Biochemist: The target is from the beta subunit of Nocardia DNA-directed RNA polymerase: MQLVSGNGSRTADRHTVSADTPMSRSDYYRRQCGLRVAVRPGGHIVAKAAIGEFGGFTMPIGLGALVKARMKARNIDWGPIVAHPRARRWTFLVDWDSTLAAGPSLDAELMRANVTVVRAGGEIALPSPAPGSIQREWVINPNSAYRPGASVVLGVIRYCFSDVGRRSLW

The starting binder is a nanobody, numbered sequentially along its chain: QVQLQESGGGLVQAGGSLRLSCAASAAISDFLIVGWYRQAPGKERAAAAAAFFDGSTYAADSVKGRFTISRDNAKNTVYLQMNSLKPEDTAVYYCAAKTLEDVEGRYWGQGTQVTVSS

Modelled complex:
């Protein structure tokens, strides 16, 4: 993740370019991306899901790739998507909305698709420049506070896991 | 750039069996979908069977119960076991795959002929 520009020039009027450290990266996540973050020992960065703010859906990369593609096909803008390469899973960051009922029936449905919901009190590990925390990568970088609604993304997940959705890709 | 190579086609009598193989040049554990299409004479190419990223499978109604798809990740090979073959199963069978890197695209093999005689 880049704080100001990629490797090259960004804008004509740059005043200060911060070094990319866990602290400066976390400041970017907080201020620019609207994420509630903490820096842990060793420079690890986590986002803390909270009621009325954001949460996440963590899923296998196969399902994640399908959900990402379907969102594009339906003109639903992506929010941030973080990869957990060693676990072969992606986490979609979403805005938690009150229309999404929590309960055993939803949890059971999502478990059949190997989807884990990150709700209030849960944490999502984010990419950090710290050497010891390299096990996270952005599939879609955050560059604003925008995130799709949880209910919208859930609908896409359901479609992609359904027989109709799977066969539409074949 | 994924290459798919089919084998195992041939001539078989009705009621017989064949097993088609599709060798892939890339790790099939990274495929979203891999499977088989077939094209009968004078017909459009149609989906026959597929295996999805989660281990689930699909078979067209016309072959359900008779065709079984499987894979061997160690050999990067996908199999189509075709049992109780009928003359209507006569077609060129094509292996096809979708990968994680290119969800919109589809890779094709060159096809293998299956002919079922009555």
């Amino acid at each position: 993740m880049q704080l100001v520009s990629g490797n090259g020039s960004r804008t004509a009027d740059r005043h200060t370019v911060s070094a990319d450290t866990p602290m400066s990266r976390s400041d970017y996540y907080r201020r620019q991306c609207g994420l509630r973050v903490a820096v842990r020992p060793g420079g690890h960065i986590v986002a803390k899901a909270a009621i009325g703010e954001f949460g996440g859906f963590t899923m296998p990369i196969g399902l994640g790739a399908l959900v990402k593609a379907r969102m594009k096909a339906r003109n639903i803008d992506w929010g941030p998507i973080v990869a957990h390469p060693r676990a072969r899973r992606w986490t979609f960051l979403v805005d938690w909305d009150s229309t999404l009922a929590a309960g055993p029936s939803l949890d059971a449905e999502l478990m059949r698709a190997n989807v884990t919901v990150v709700r209030a009190g849960g944490e999502i590990a984010l990419p950090s420049p710290a050497p010891g925390s390299i096990q996270r990568e952005w599939v879609i970088n955050p560059n604003s506070a925008y995130r799709p609604g949880a209910s919208v993304v859930l609908g896409v997940i359901r479609y992609c896991f359904s027989d109709v959705g799977r066969r539409s890709l074949w | 750039q994924v290459q798919l190579q089919e084998s195992g086609g041939g001539l078989v009598q009705a009621g017989g069996s064949l097993r088609l193989s599709c060798a892939a040049s890339a790790a099939i554990s990274d495929f979203l979908i891999v499977g088989w299409y077939r094209q009968a004479p004078g017909k459009e190419r149609a989906a026959a069977a597929a295996a999805f990223f989660d281990g689930s499978t699909y078979a067209a109604d016309s072959v359900k119960g008779r065709f079984t798809i499987s894979r061997d990740n160690a050999k990067n090979t996908v199999y189509l076991q075709m049992n109780s073959l009928k003359p209507e199963d006569t077609a060129v069978y094509y292996c096809a795959a979708k990968t994680l890197e290119d969800v919109e695209g589809r890779y094709w093999g060159q096809g293998t002929q299956v002919t079922v005689s009555s």

How does it sit?

Structural biologist: Its CDR1 and CDR3 lie against the target helix spanning Ile61 to Ala69, while CDR2 reaches target Arg166 and Arg167. The target's Trp170 rests against the binder's Ile33, Tyr37, Ala50 and Ala96. Every structure and outcome here is computed by a prediction model rather than measured.

Biochemist: Is the Tyr58Gly/Leu100Trp mutant a weaker or stronger partner?

Structural biologist: Far weaker, the prediction says. In CDR2, glycine gives up the tyrosine's contact with target Arg167. In CDR3, tryptophan touches target Ile61, as leucine does. The lost ring or the added bulk could be responsible, but the two replacements cannot be separated.

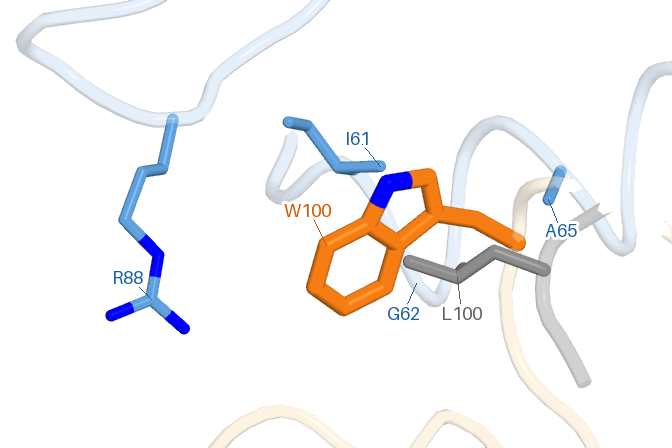
Leu100Trp near target Ile61, Gly62, Ala65 and Arg88, with the old side chain gray, the new one orange and target residues blue. Here and below, any dashes link polar atoms that lie close in one sampled model; a bond that most other predictions lack is treated as absent in the text.

Biochemist: Would you expect Arg106Tyr to destabilise the complex?

Structural biologist: Yes, it is likely destabilised. This CDR3 arginine hydrogen-bonds to the backbone of target Trp170. Tyrosine bonds to the backbone of Leu169 instead and leans on Trp170, so contact survives, but a rigid ring may fit poorly here.

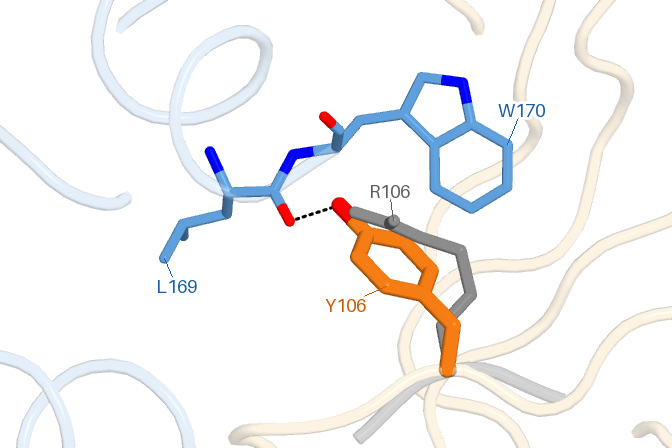
Arg106Tyr beside target Leu169 and Trp170.

Biochemist: Is binding preserved, improved or reduced by Glu104Phe?

Structural biologist: Preserved, in the model. The CDR3 glutamate only grazes target Ala69, whereas phenylalanine lies against Ala69 and Lys72. Binder Ile33 loses target Leu169 and binder Val103 loses target Ala65, perhaps cancelling the gain.

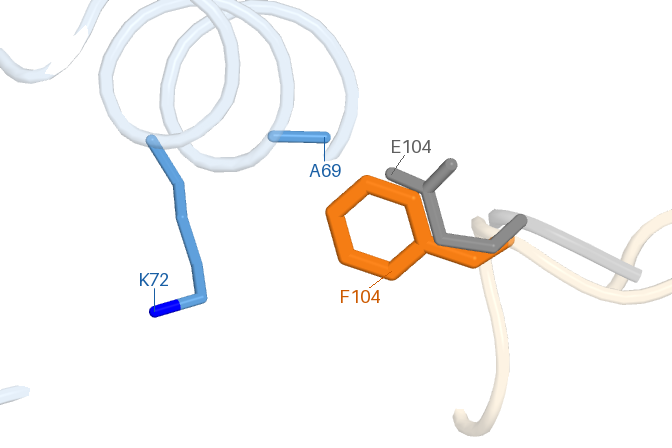
Glu104Phe beside target Ala69 and Lys72.

Biochemist: For Lys98Phe, what is the direction of any change?

Structural biologist: Downward: predicted binding deteriorates. This CDR3 lysine rests on target Leu169. The ring reaches Trp170 too, but binder Val103 comes off target Ala65, suggesting that the bulk disturbs the loop.

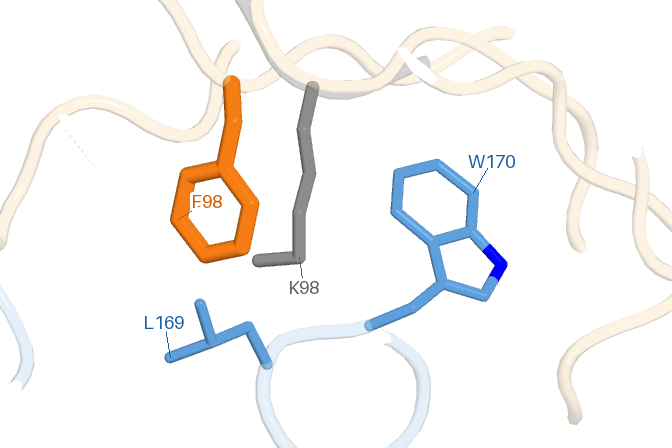
Lys98Phe beside target Leu169 and Trp170.

Biochemist: Which way does Ser29Glu push binding?

Structural biologist: Nowhere; computed binding stays put. The CDR1 serine brushes target Arg88. Glutamate makes a backbone hydrogen bond with it but no salt bridge, so the added charge seems to go unused.

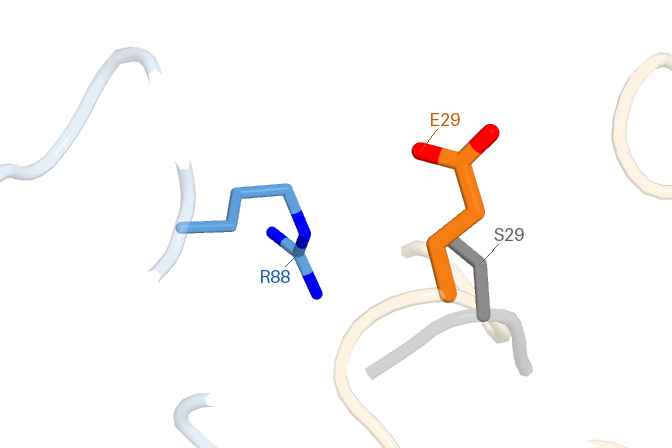
Ser29Glu beside target Arg88.

Biochemist: Is Ser56Val predicted to be the better binder?

Structural biologist: Yes, predicted better, and it becomes the running best. In CDR2, serine's hydrogen bond to target Arg166 gives way to valine packing against it, plausibly because much of an arginine side chain is hydrocarbon. Binder Tyr58 also gains contact with Arg166 and a hydrogen bond to target Asp163, and binder Ser29 gains a backbone bond to target Arg88.

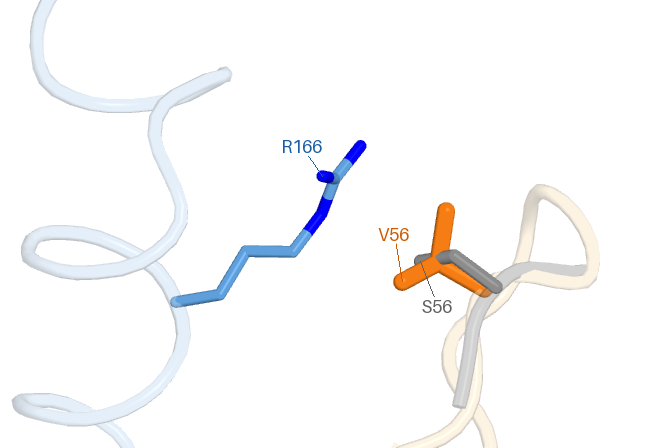
Ser56Val beside target Arg166.

Biochemist: With Val56 in place, does Arg106Gln make a weaker or stronger partner?

Structural biologist: Apparently neither, by prediction. Arginine here bonds to the backbone of target Leu169 and Trp170, while glutamine has no lasting contact. Those bonds seem dispensable, so tyrosine's cost more likely comes from its ring.

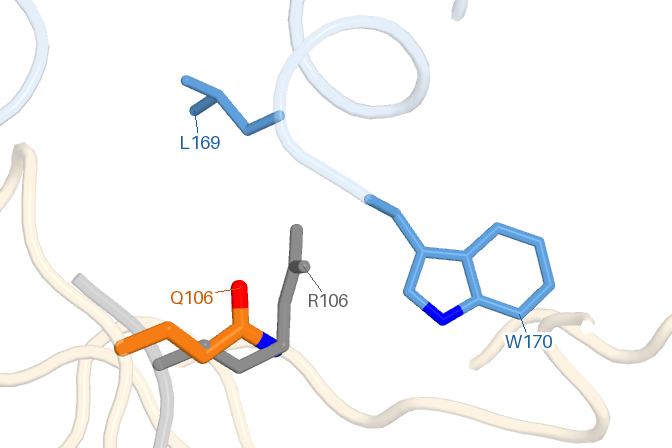
Arg106Gln beside target Leu169 and Trp170.

Biochemist: Should Phe53Trp destabilise the complex?

Structural biologist: No, stability likely stays the same. Either ring at this CDR2 position covers target Gly62, Leu63 and Leu66. The larger one fits without evident benefit, and binder Tyr58 loses target Asp163 and Arg166.

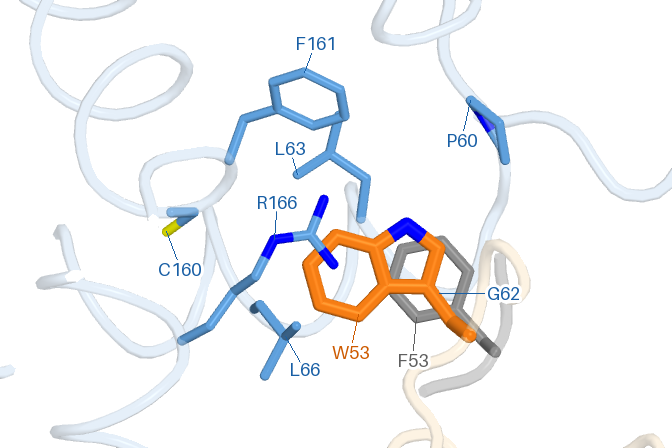
Phe53Trp among target residues including Gly62, Leu63, Leu66 and Phe161.

Biochemist: On the Val56 background, does Lys98Phe preserve, improve or reduce binding?

Structural biologist: Predicted binding is again reduced. Lysine only skims target Leu169, and phenylalanine skims Leu169 and Trp170. Despite a new salt bridge from binder Glu104 to target Lys72, binder Ser29 and Arg106 each lose a hydrogen bond. Val103 leaves target Ala65 once more, supporting the idea of a disturbed CDR3.

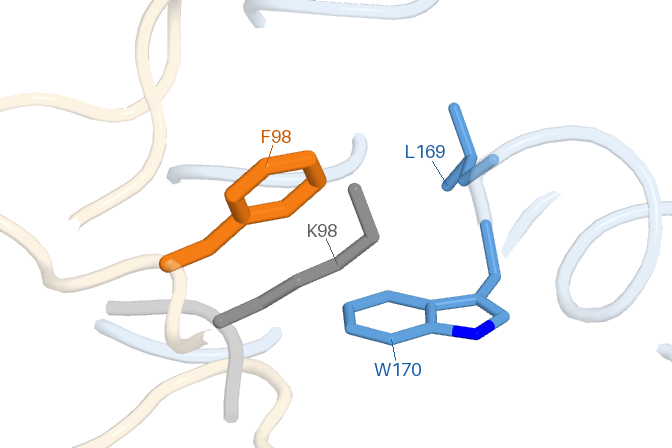
Lys98Phe beside target Leu169 and Trp170.

Biochemist: What direction does binding take with Phe53Leu?

Structural biologist: Downward, as modelled. Leucine touches target Ile61 and Gly62, leaving Leu63 and Leu66, and binder Asp30 loses its salt bridge to target Arg88. Since tryptophan is tolerated, this patch probably favors a broad aromatic face.

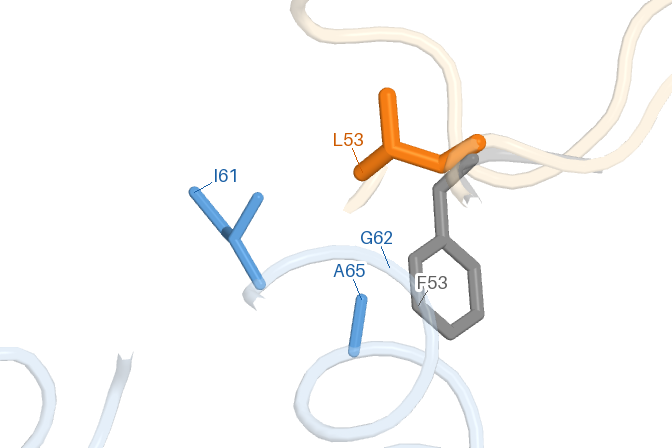
Phe53Leu near target Ile61, Gly62 and Ala65, with the old binder laid onto the new pose.

Biochemist: Where does Asp54Ile push binding?

Structural biologist: Steeply downward, in the prediction. This CDR2 aspartate forms a salt bridge with target Arg166. Isoleucine touches target Phe161 instead, and binder Ser29, Tyr58 and Val103 lose contacts too. The charge pair probably anchors the loop in a way hydrophobic contact cannot.

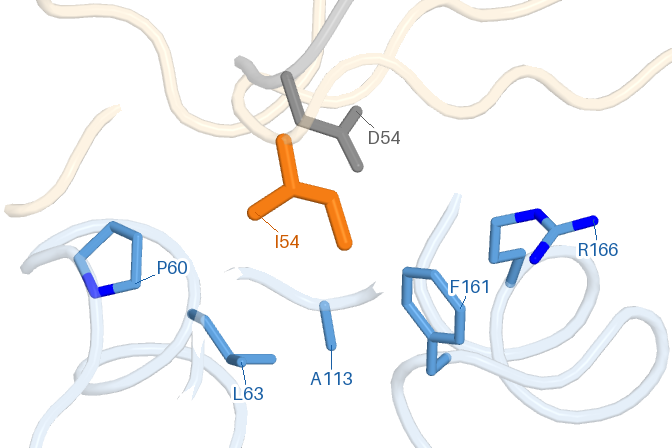
Asp54Ile among target residues including Leu63, Phe161 and Arg166.

Biochemist: Is Leu32Val/Leu100Ile predicted to bind better?

Structural biologist: Yes, and both replacements join the running best. In CDR1, leucine touches target Gly62 and Leu66, and valine keeps Leu66. Isoleucine at 100 holds target Ile61 and adds Ala65 and Trp90. Beta-branched side chains may fit this helix more snugly, though neither replacement can be credited alone.

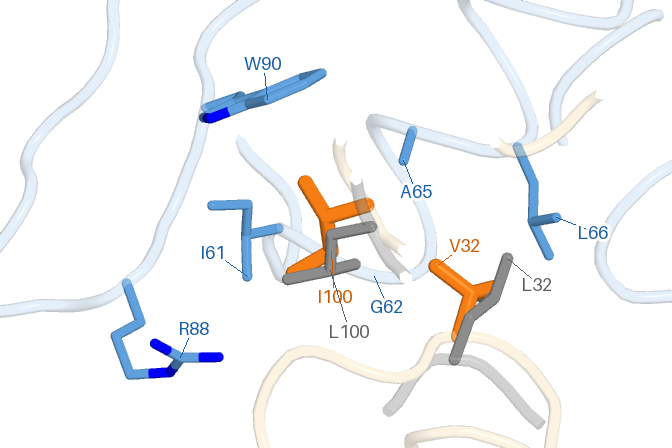
Leu32Val/Leu100Ile near target Ile61, Ala65, Leu66 and Trp90.

Biochemist: Is the Ala96Leu/Lys98Ile mutant weaker or stronger?

Structural biologist: Neither, going by the model. At the base of CDR3, leucine loses alanine's contact with target Trp170, while isoleucine, like lysine, only grazes target Leu169. Trp170 loses binder Ile33 but meets binder Ala47 and Tyr58, so it seems to resettle at no net cost.

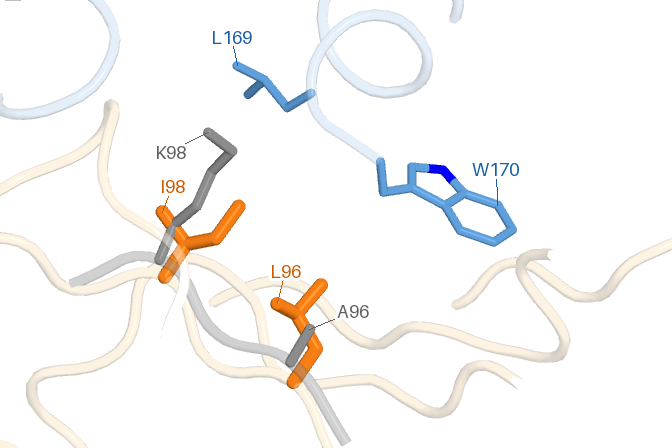
Ala96Leu/Lys98Ile beside target Leu169 and Trp170.

Biochemist: Would Ile33Val destabilise the complex?

Structural biologist: No, it is likely stabilised, and this becomes the running best. The CDR1 isoleucine touches target Leu169 and Trp170. Valine keeps only Trp170, while binder Lys98 settles onto Leu169. Removing one carbon may give these target residues room to seat better.

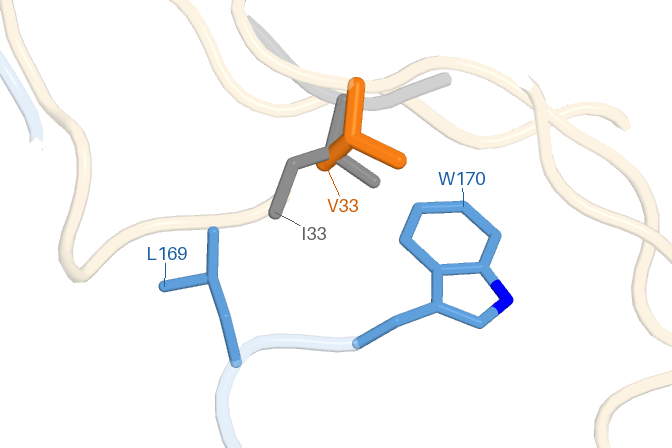
Ile33Val beside target Leu169 and Trp170.

Biochemist: Does Arg106Lys preserve, improve or reduce binding?

Structural biologist: It is predicted to preserve it. Lysine keeps the hydrogen bond to the backbone of target Trp170. Together with glutamine, this suggests that a flexible polar side chain is enough.

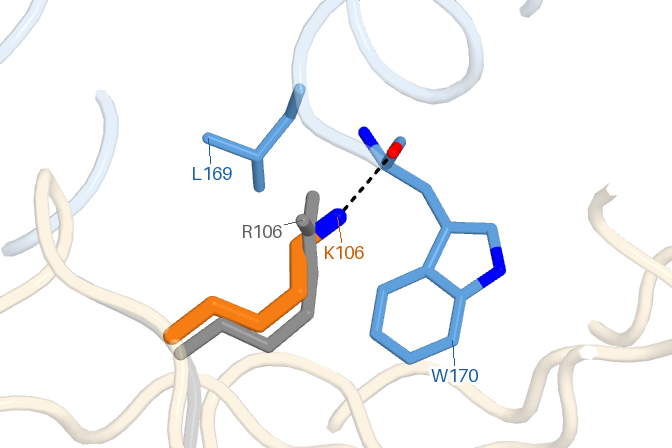
Arg106Lys beside target Leu169 and Trp170.

Biochemist: In which direction, if any, does Phe52Glu move binding?

Structural biologist: Downward, by the computation. This CDR2 ring lies against target Arg166 and Leu169. Glutamate gains a salt bridge to Arg166 but drops Leu169, while binder Val56 loses Arg166 and binder Tyr58 loses target Asp163. With binder Asp54 already serving that arginine, a second acid seems a poor trade for the ring.

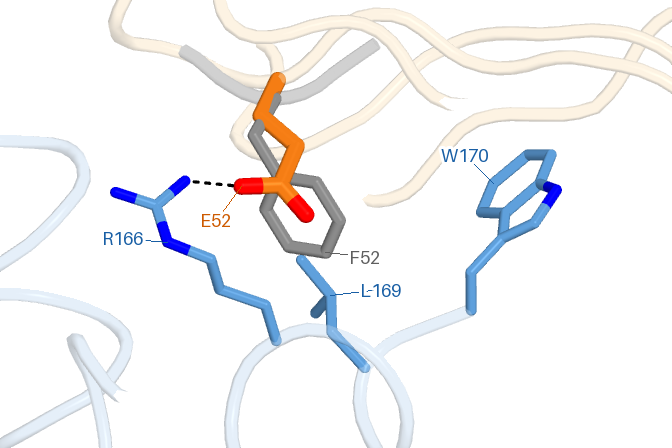
Phe52Glu near target Arg166, Leu169 and Trp170.

Biochemist: Which design is best overall?

Structural biologist: Leu32Val/Ile33Val/Ser56Val/Leu100Ile, which has a confidently modelled interface and is predicted to bind far better than the start: QVQLQESGGGLVQAGGSLRLSCAASAAISDFVVVGWYRQAPGKERAAAAAAFFDGVTYAADSVKGRFTISRDNAKNTVYLQMNSLKPEDTAVYYCAAKTIEDVEGRYWGQGTQVTVSS

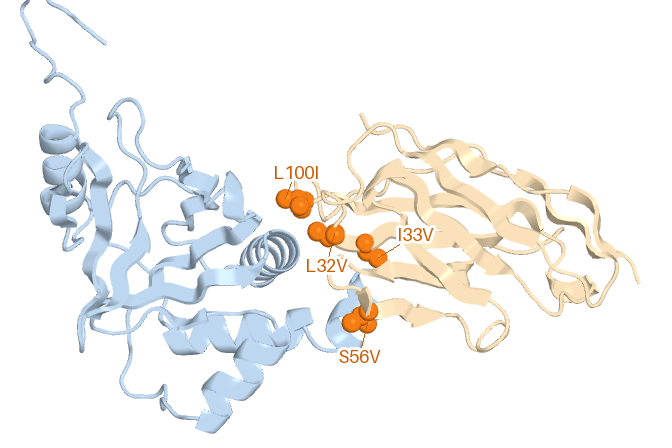
The final complex, target pale blue and binder pale orange, with side chains that differ from the start as orange spheres.

Biochemist: What does this target want from a binder?

Structural biologist: Around target Arg166, the predictions favor one acid, Asp54, flanked by Phe52 and Val56, with Tyr58 reaching target Asp163 and Arg167. Against the target helix from Ile61 to Ala69, they favor an aromatic ring at 53 and, as a pair, Val32 and Ile100. Target Trp170 suits a compact Val33. The binder's Tyr37 and Ala50 also meet Trp170, Val103 meets the helix and Asp30 pairs with target Arg88, though none of these is varied.

Binder positions 29 and 104 look tolerant, and 106 accepts arginine, lysine or glutamine. The predictions argue against phenylalanine at 98, tyrosine at 106, leucine at 53, glutamate at 52 and, most strongly, isoleucine at 54 or Gly58 combined with Trp100.